Researcher: The target is a glyoxalase from Acinetobacter: MSKDLGPICQNGYIVKDIEKAMNEWIALGVGPWFYVENAILDNFKYKGQPHNIEMKVALANSGDVQIELIQQTNDAPSMYQDFLKSGREGFQHVAYWTEDYDAAYQYLQDKGYDVVHEGQIGGPQGRMAYFDSEYAIGIALEISELAGSKKQIFDYIKKASVGWNGSKPIRKL

The starting minibinder is: GEEEKLLKRAKEVLEEYKNSKNPSQAAIPVWGFFVELPDDLFDRVFEKALKAAEDEKVKELARRTLEVHRAAQ

The two are predicted to dock like this:
């Protein structure tokens, strides 16, 4: 059982216009961006109920921290929709990447946080969950299983940011 | 040799993608495979796999993957 979650690896942002958001980050020197125009999560649940969530996702590294931009494109219930309905846009979650997902999940439940989102990215070893931590620490916490293809892609994105000269700032996947 | 083994694996991941019900998730193992290829093998393995592909969904994924690779050059 892990006693800590390690470092924060990702800062997640909910946006209404992902292409505008990418360009604003590019103007600050953050890139290159890896942009998925239509992502559909497998086995997605919101508050324990299955829903079919669709989104645009863009990823870029600022040093060791990955910046994630999410624009939901359908009306499925989600924390992202809740955030927008509260009149907010922007910084919504931080993520910890873990090789022991079950331990990290149990750790946050033992701290008294309820899971709000669950789903899978890139197969059964790409699990993720968001927890209702905002009332306590001001931001939602995500844990994400980092293995296999997902790790390879995230490592590639980070490597692409090292010494980036501004060329080809948006790379559509 | 090594190139032929990689070509066989490339075709396998593209076939799994072709048969998938969720292309946005099935593309991830394809990208994971290709981002790990040495640059000097990428074009040889990838373009042979693309030329063998007949499925339009696979061709589109392959084109986008090649564009990402070329952008990094």
């Amino acid at each position: 059982m892990s006693k800590d979650l390690g470092p924060i690896c990702q800062n997640g942002y909910i946006v209404k216009d992902i292409e505008k958001a990418m360009n604003e980050w590019i103007a600050l020197g953050v890139g290159p961006w890896f942009y998925v125009e239509n992502a559909i999560l497998d086995n997605f649940k919101y508050k324990g109920q299955p829903h079919n969530i669709e989104m645009k996702v863009a990823l870029a590294n600022s040093g060791d921290v990955q910046i994630e931009l999410i624009q939901q494109t359908n009306d499925a219930p989600s924390m992202y929709q809740d955030f927008l309905k509260s009149g907010r846009e922007g910084f919504q979650h931080v993520a910890y990447w873990t090789e022991d997902y079950d331990a990290a999940y149990q750790y946050l439940q033992d701290k008294g946080y309820d899971v709000v989102h669950e789903g899978q990215i890139g197969g059964p070893q790409g699990r993720m969950a968001y927890f209702d931590s905002e009332y306590a620490i001001g931001i939602a916490l995500e844990i994400s299983e980092l293995a296999g293809s997902k790790k390879q892609i995230f490592d590639y994105i980070k490597k692409a940011s090292v010494g980036w000269n501004g060329s080809k700032p948006i790379r559509k996947l | 040799g090594e190139e032929e083994k990689l070509l066989k694996r490339a075709k396998e991941v593209l076939e799994e993608y072709k048969n998938s019900k969720n292309p946005s998730q099935a593309a991830i193992p394809v990208w994971g495979f290709f981002v790990e290829l040495p640059d000097d093998l990428f074009d040889r393995v990838f373009e042979k796999a693309l030329k063998a592909a007949e499925d339009e969904k696979v061709k589109e994924l392959a084109r986008r993957t090649l564009e990402v690779h070329r952008a990094a050059q």

Modeller: Every structure and binding verdict here is computed, not measured.

Researcher: Does swapping binder glutamate 36 to serine and aspartate 43 to phenylalanine improve predicted binding?

Modeller: Loop residue Glu36 rests against target Gln152, while Asp43, in helix 3, has no lasting contact. No, predicted binding worsens. Neither new residue engages the target, and binder Val35 also loses Gln152. Either swap could be responsible.

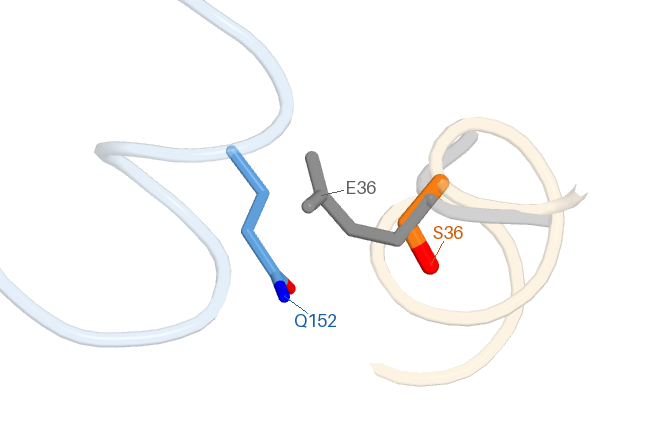
Glutamate 36 to serine beside target Gln152, with the old side chain gray, the new one orange and the target blue. The close-ups each come from a single predicted structure, whose polar contacts are dashed; the discussion ignores those that don't recur across predictions.

Researcher: How would you classify glutamate 12 to lysine with proline 29 to threonine?

Modeller: Glu12, in helix 1, lies off the interface; Pro29, in helix 2, grazes target Ser149. Strongly affinity-reducing, by prediction. No reliable bound arrangement emerges, so there are no contacts to interpret.

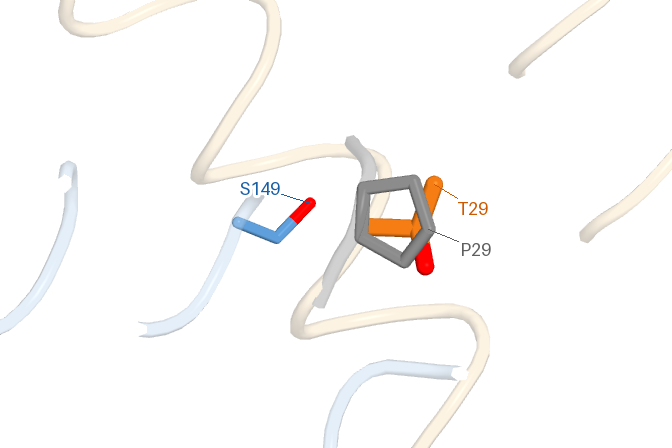
Proline 29 to threonine, with target Ser149.

Researcher: True or false: proline 29 to threonine alone, at that light Ser149 contact, strengthens predicted binding.

Modeller: False; modelled binding gets much weaker. Docking is again uncertain, so this swap suffices to unsettle the starting design, perhaps by altering the shape of helix 2.

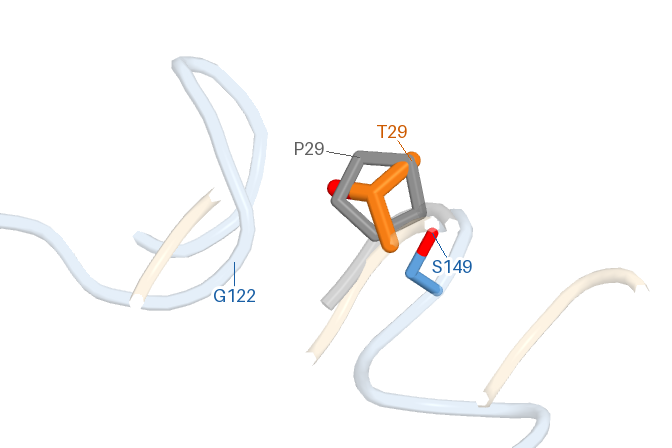
Proline 29 to threonine, with target Gly122 and Ser149.

Researcher: Gain, loss or neutral: glycine 32 to alanine with alanine 71 to glycine?

Modeller: Gly32, in helix 2, skims target Ser149, Gln152 and Ile153; Ala71, in helix 4, meets target Lys168 and Arg171. A large predicted loss. Ala32 presses against glycine's neighbours and Gly71 makes a backbone hydrogen bond to Lys168, but binder Val35 and Glu36 leave Gln152. Crowding at 32 or a floppier helix 4 might explain it.

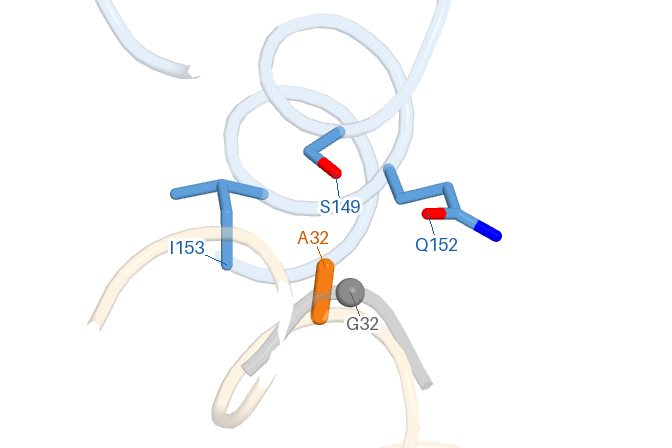
Glycine 32 to alanine, with target Ser149, Gln152 and Ile153.

Researcher: Is phenylalanine 33 to tyrosine expected to make the binder stick better?

Modeller: Phe33, in helix 2, only brushes target Gln152. Yes, predicted binding improves greatly, and this mutant becomes the incumbent, the design that further swaps build on. Tyr33 lies against target Gly148 and Ser149, and the binder shifts. Its Ile28 reaches target Val36 and Leu173, and its Pro29 backbone bonds to Ser149, while hydrogen bonds to target Ile40 and Asp42 are lost. The more polar ring may suit the small glycine and serine beside it.

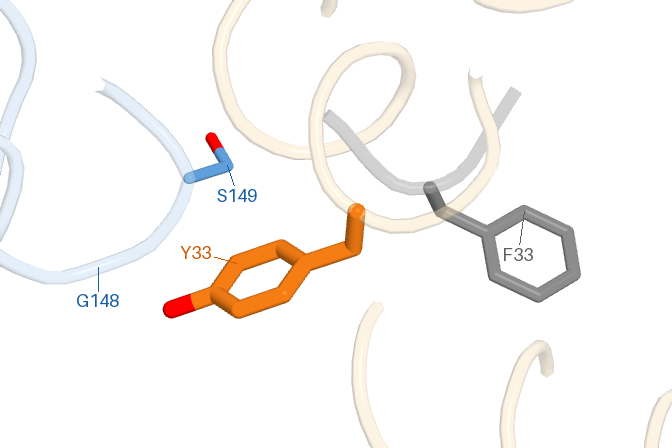
Phenylalanine 33 to tyrosine, with target Gly148 and Ser149.

Researcher: Classify asparagine 22 to methionine with glycine 32 to serine.

Modeller: Loop residue Asn22 grazes target Asn38 and Ile40, and Gly32 still skims the target helix. Affinity-reducing in the model. Met22 leans on Ile40, while Ser32 hydrogen-bonds to target Ser149 and meets Ile153. However, binder Pro29 loses its Ser149 bond and binder Trp31 loses Ile153. A side chain at 32 may displace its neighbours, though the swaps aren't separated.

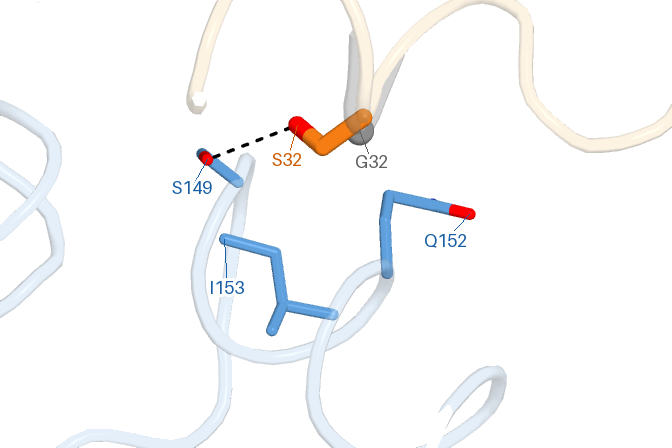
Glycine 32 to serine, with target Ser149, Gln152 and Ile153.

Researcher: True or false: alanine 71 to glutamate with alanine 72 to leucine helps.

Modeller: In helix 4, Ala71 brushes target Arg171, Lys172 and Leu173. Ala72 nestles against target Tyr156, its backbone bonding to Tyr156 and Arg171. False; predicted binding weakens. Glu71 only grazes Lys172, and Leu72 meets target Phe34, Arg171 and Leu173 without those bonds. Their loss may outweigh the added hydrophobic contact.

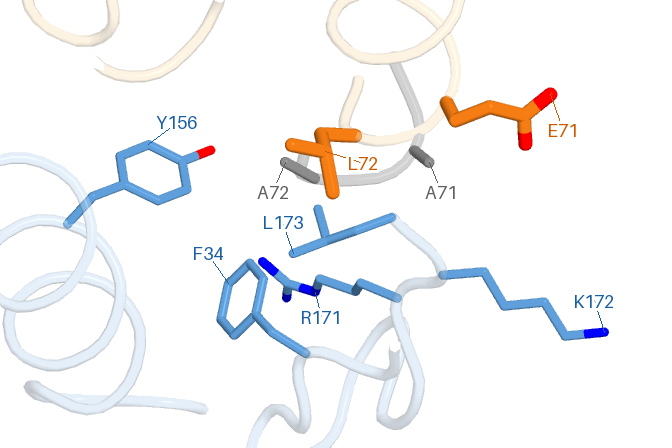
Alanine 72 to leucine and alanine 71 to glutamate, with target Phe34, Tyr156, Arg171, Lys172 and Leu173.

Researcher: What label fits proline 29 to threonine with glutamate 36 to proline?

Modeller: Pro29 now touches target Gln125 and bonds through its backbone to Ser149; Glu36 hardly reaches target Gln152. A predicted gain, and both swaps join the incumbent. Thr29 keeps the bond and meets target Gly122, Pro36 settles against Gln152, and binder Gly32 gains a backbone bond to Gln152. Threonine hurts the starting design, so the shifted binding position or the accompanying proline may be what accommodates it.

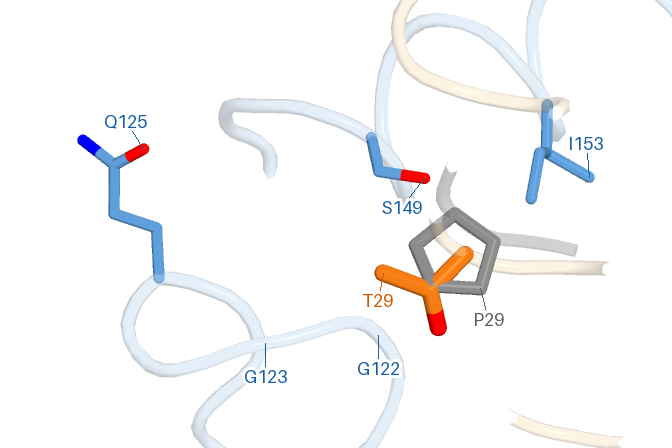
Proline 29 to threonine, with target Gly122, Gln125 and Ser149.

Researcher: Does asparagine 19 to aspartate with lysine 21 to arginine tighten predicted binding?

Modeller: Both sit in a loop, Asn19 without a lasting partner and Lys21 against target Ile40. No, predicted binding stays roughly level, and the incumbent stands. Arg21 keeps Ile40 and adds a salt bridge to target Asp42, which may be worth little in competition with water.

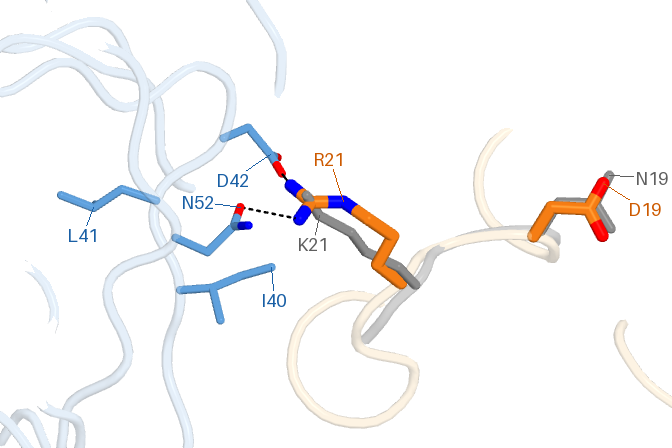
Lysine 21 to arginine and asparagine 19 to aspartate, with target Ile40 and Asp42.

Researcher: Classify isoleucine 28 to serine with proline 36 to glutamine.

Modeller: Ile28, in helix 2, contacts target Val36 and Leu173; Pro36 contacts target Gln152. Affinity-reducing, as computed. Ser28 makes only glancing contacts. Gln36 hydrogen-bonds to target Gln152 and Lys159, but binder Gly32 and Tyr33 lose their backbone bonds to Gln152. Serine probably suits the hydrophobic patch poorly, though either swap could contribute.

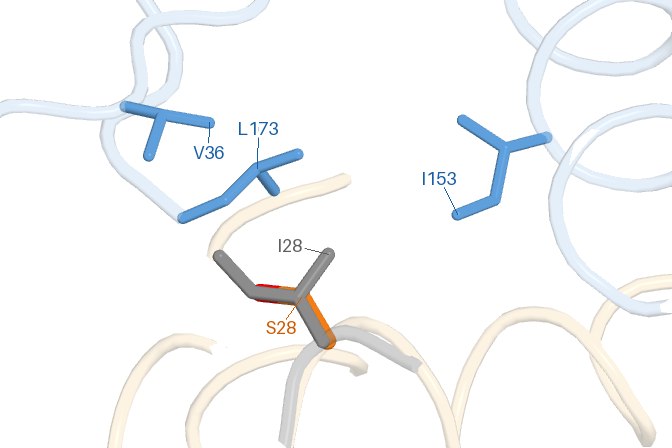
Isoleucine 28 to serine, with target Val36, Ile153 and Leu173.

Researcher: True or false: binder phenylalanine 34 to valine strengthens modelled binding.

Modeller: This helix 2 residue scarcely reaches target Gln152. False; predicted binding gets far weaker, with no dependable docking. So faint a contact doesn't explain that; the ring may instead support the binder's own fold.

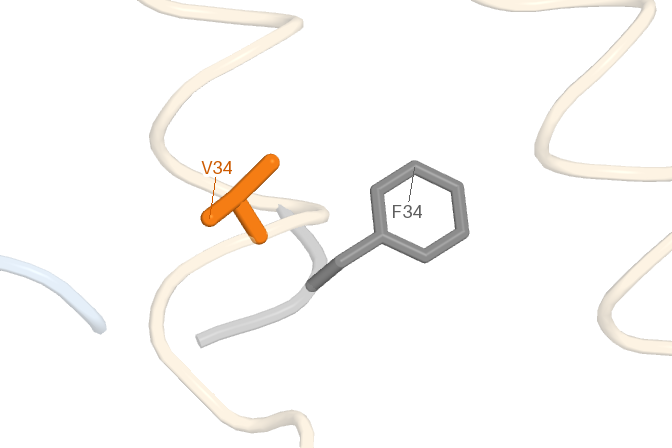
Phenylalanine 34 to valine, overlaid on the incumbent's pose, with no target residue near enough to draw.

Researcher: Gain, loss or neutral: tyrosine 17 to histidine with glycine 32 to asparagine?

Modeller: Tyr17, in helix 1, brushes target Gly123 and Pro124; Gly32's backbone bonds to target Gln152. A large computed loss. His17 disengages. Asn32 keeps the bond and adds contacts with target Ser149 and Ile153, yet binder Asn22, Gln25 and Thr29 lose target Asn38, Ile121 and Gly122, respectively. Crowding at 32 is again plausible.

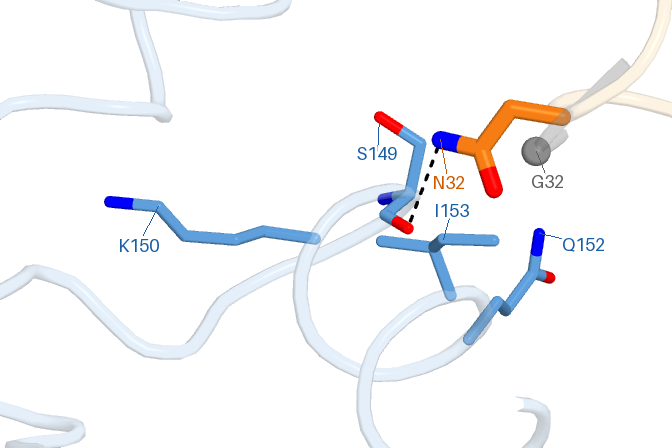
Glycine 32 to asparagine, with target Ser149, Gln152 and Ile153.

Researcher: Is isoleucine 28 to alanine with valine 35 to leucine predicted to stick better?

Modeller: Ile28 covers target Val36 and Leu173, and loop residue Val35 meets target Gln152 and Tyr156. No, predicted binding is much worse. The binder shifts, with Ala28 moving to target Gly122 and Ser149 and Leu35 adding target Ile153. Binder Gln25 loses its bond to target Ile40. Shrinking 28 may remove an anchor, though the bulkier 35 could also matter.

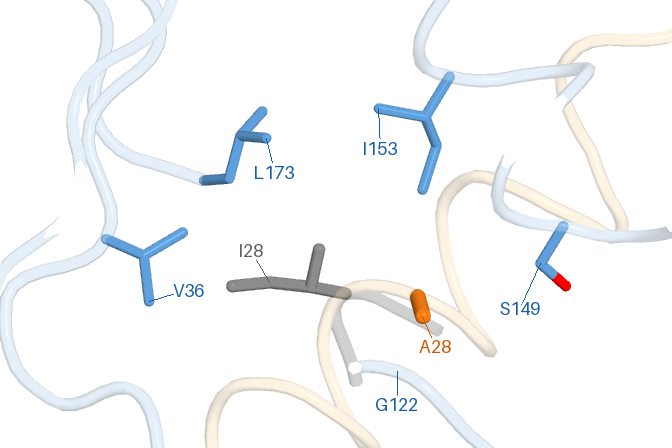
Isoleucine 28 to alanine, with target Val36, Gly122, Ser149 and Leu173.

Researcher: Classify alanine 72 to arginine.

Modeller: Ala72 still touches target Tyr156, with backbone bonds to it and Arg171. Predicted to be affinity-reducing. Arg72 contacts and hydrogen-bonds to Tyr156, but the backbone bonds disappear. As with leucine, bulk may hold the helix end away.

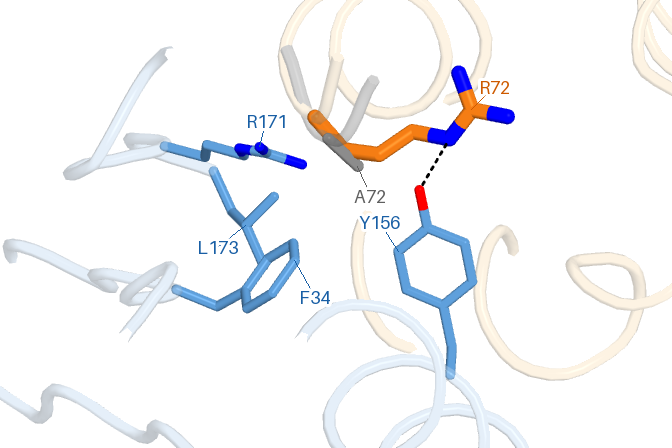
Alanine 72 to arginine, with target Phe34, Tyr156, Arg171 and Leu173.

Researcher: How would you label proline 36 to serine?

Modeller: Pro36 rests against target Gln152. Neutral in the predictions, so proline stays. Ser36 only grazes Gln152, suggesting that this contact contributes little.

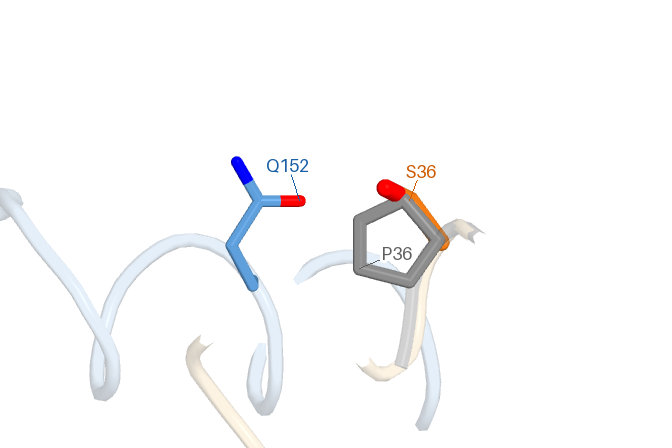
Proline 36 to serine, with target Gln152.

Researcher: Which design comes out best, and what does this target want?

Modeller: The best combines phenylalanine 33 to tyrosine, proline 29 to threonine and glutamate 36 to proline. It is predicted to bind far better than the start, with a confidently modelled interface: GEEEKLLKRAKEVLEEYKNSKNPSQAAITVWGYFVPLPDDLFDRVFEKALKAAEDEKVKELARRTLEVHRAAQ

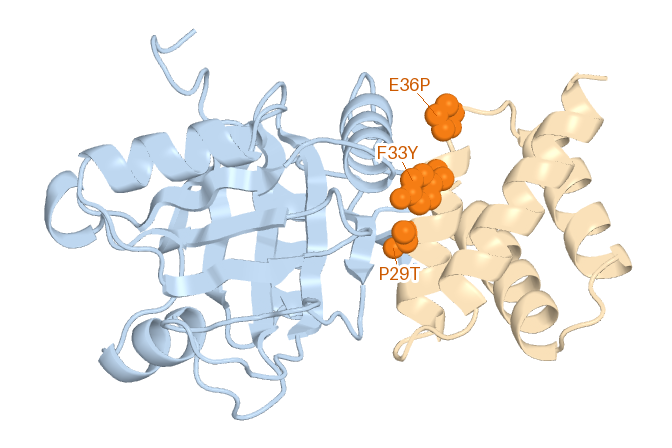
The final complex, with the target pale blue, the binder pale orange and the side chains changed from the start as orange spheres.

Modeller: The predictions favor an interface centred on binder helix 2. Tyrosine at 33, against target Gly148 and Ser149, is the only improvement traced to a single swap. Hydrophobic side chains fit alongside it: Ile28 on target Val36 and Leu173, Trp31 on target Ile153 and Tyr156, and Val35 on target Gln152 and Tyr156. On one flank, binder Asn22 and Gln25 hydrogen-bond to the target backbone. On the other, a small alanine at 72 appears to let its own backbone bond. Threonine fits at 29 in the improved design, and 36 accepts proline or serine there.

The predictions disfavor enlarging binder Ala72 or replacing binder Phe34 with valine. Mutants that shrink Ile28 or give Gly32 a side chain also fare worse, although each carries a second swap. Added contacts tend not to pay when they cost existing backbone hydrogen bonds.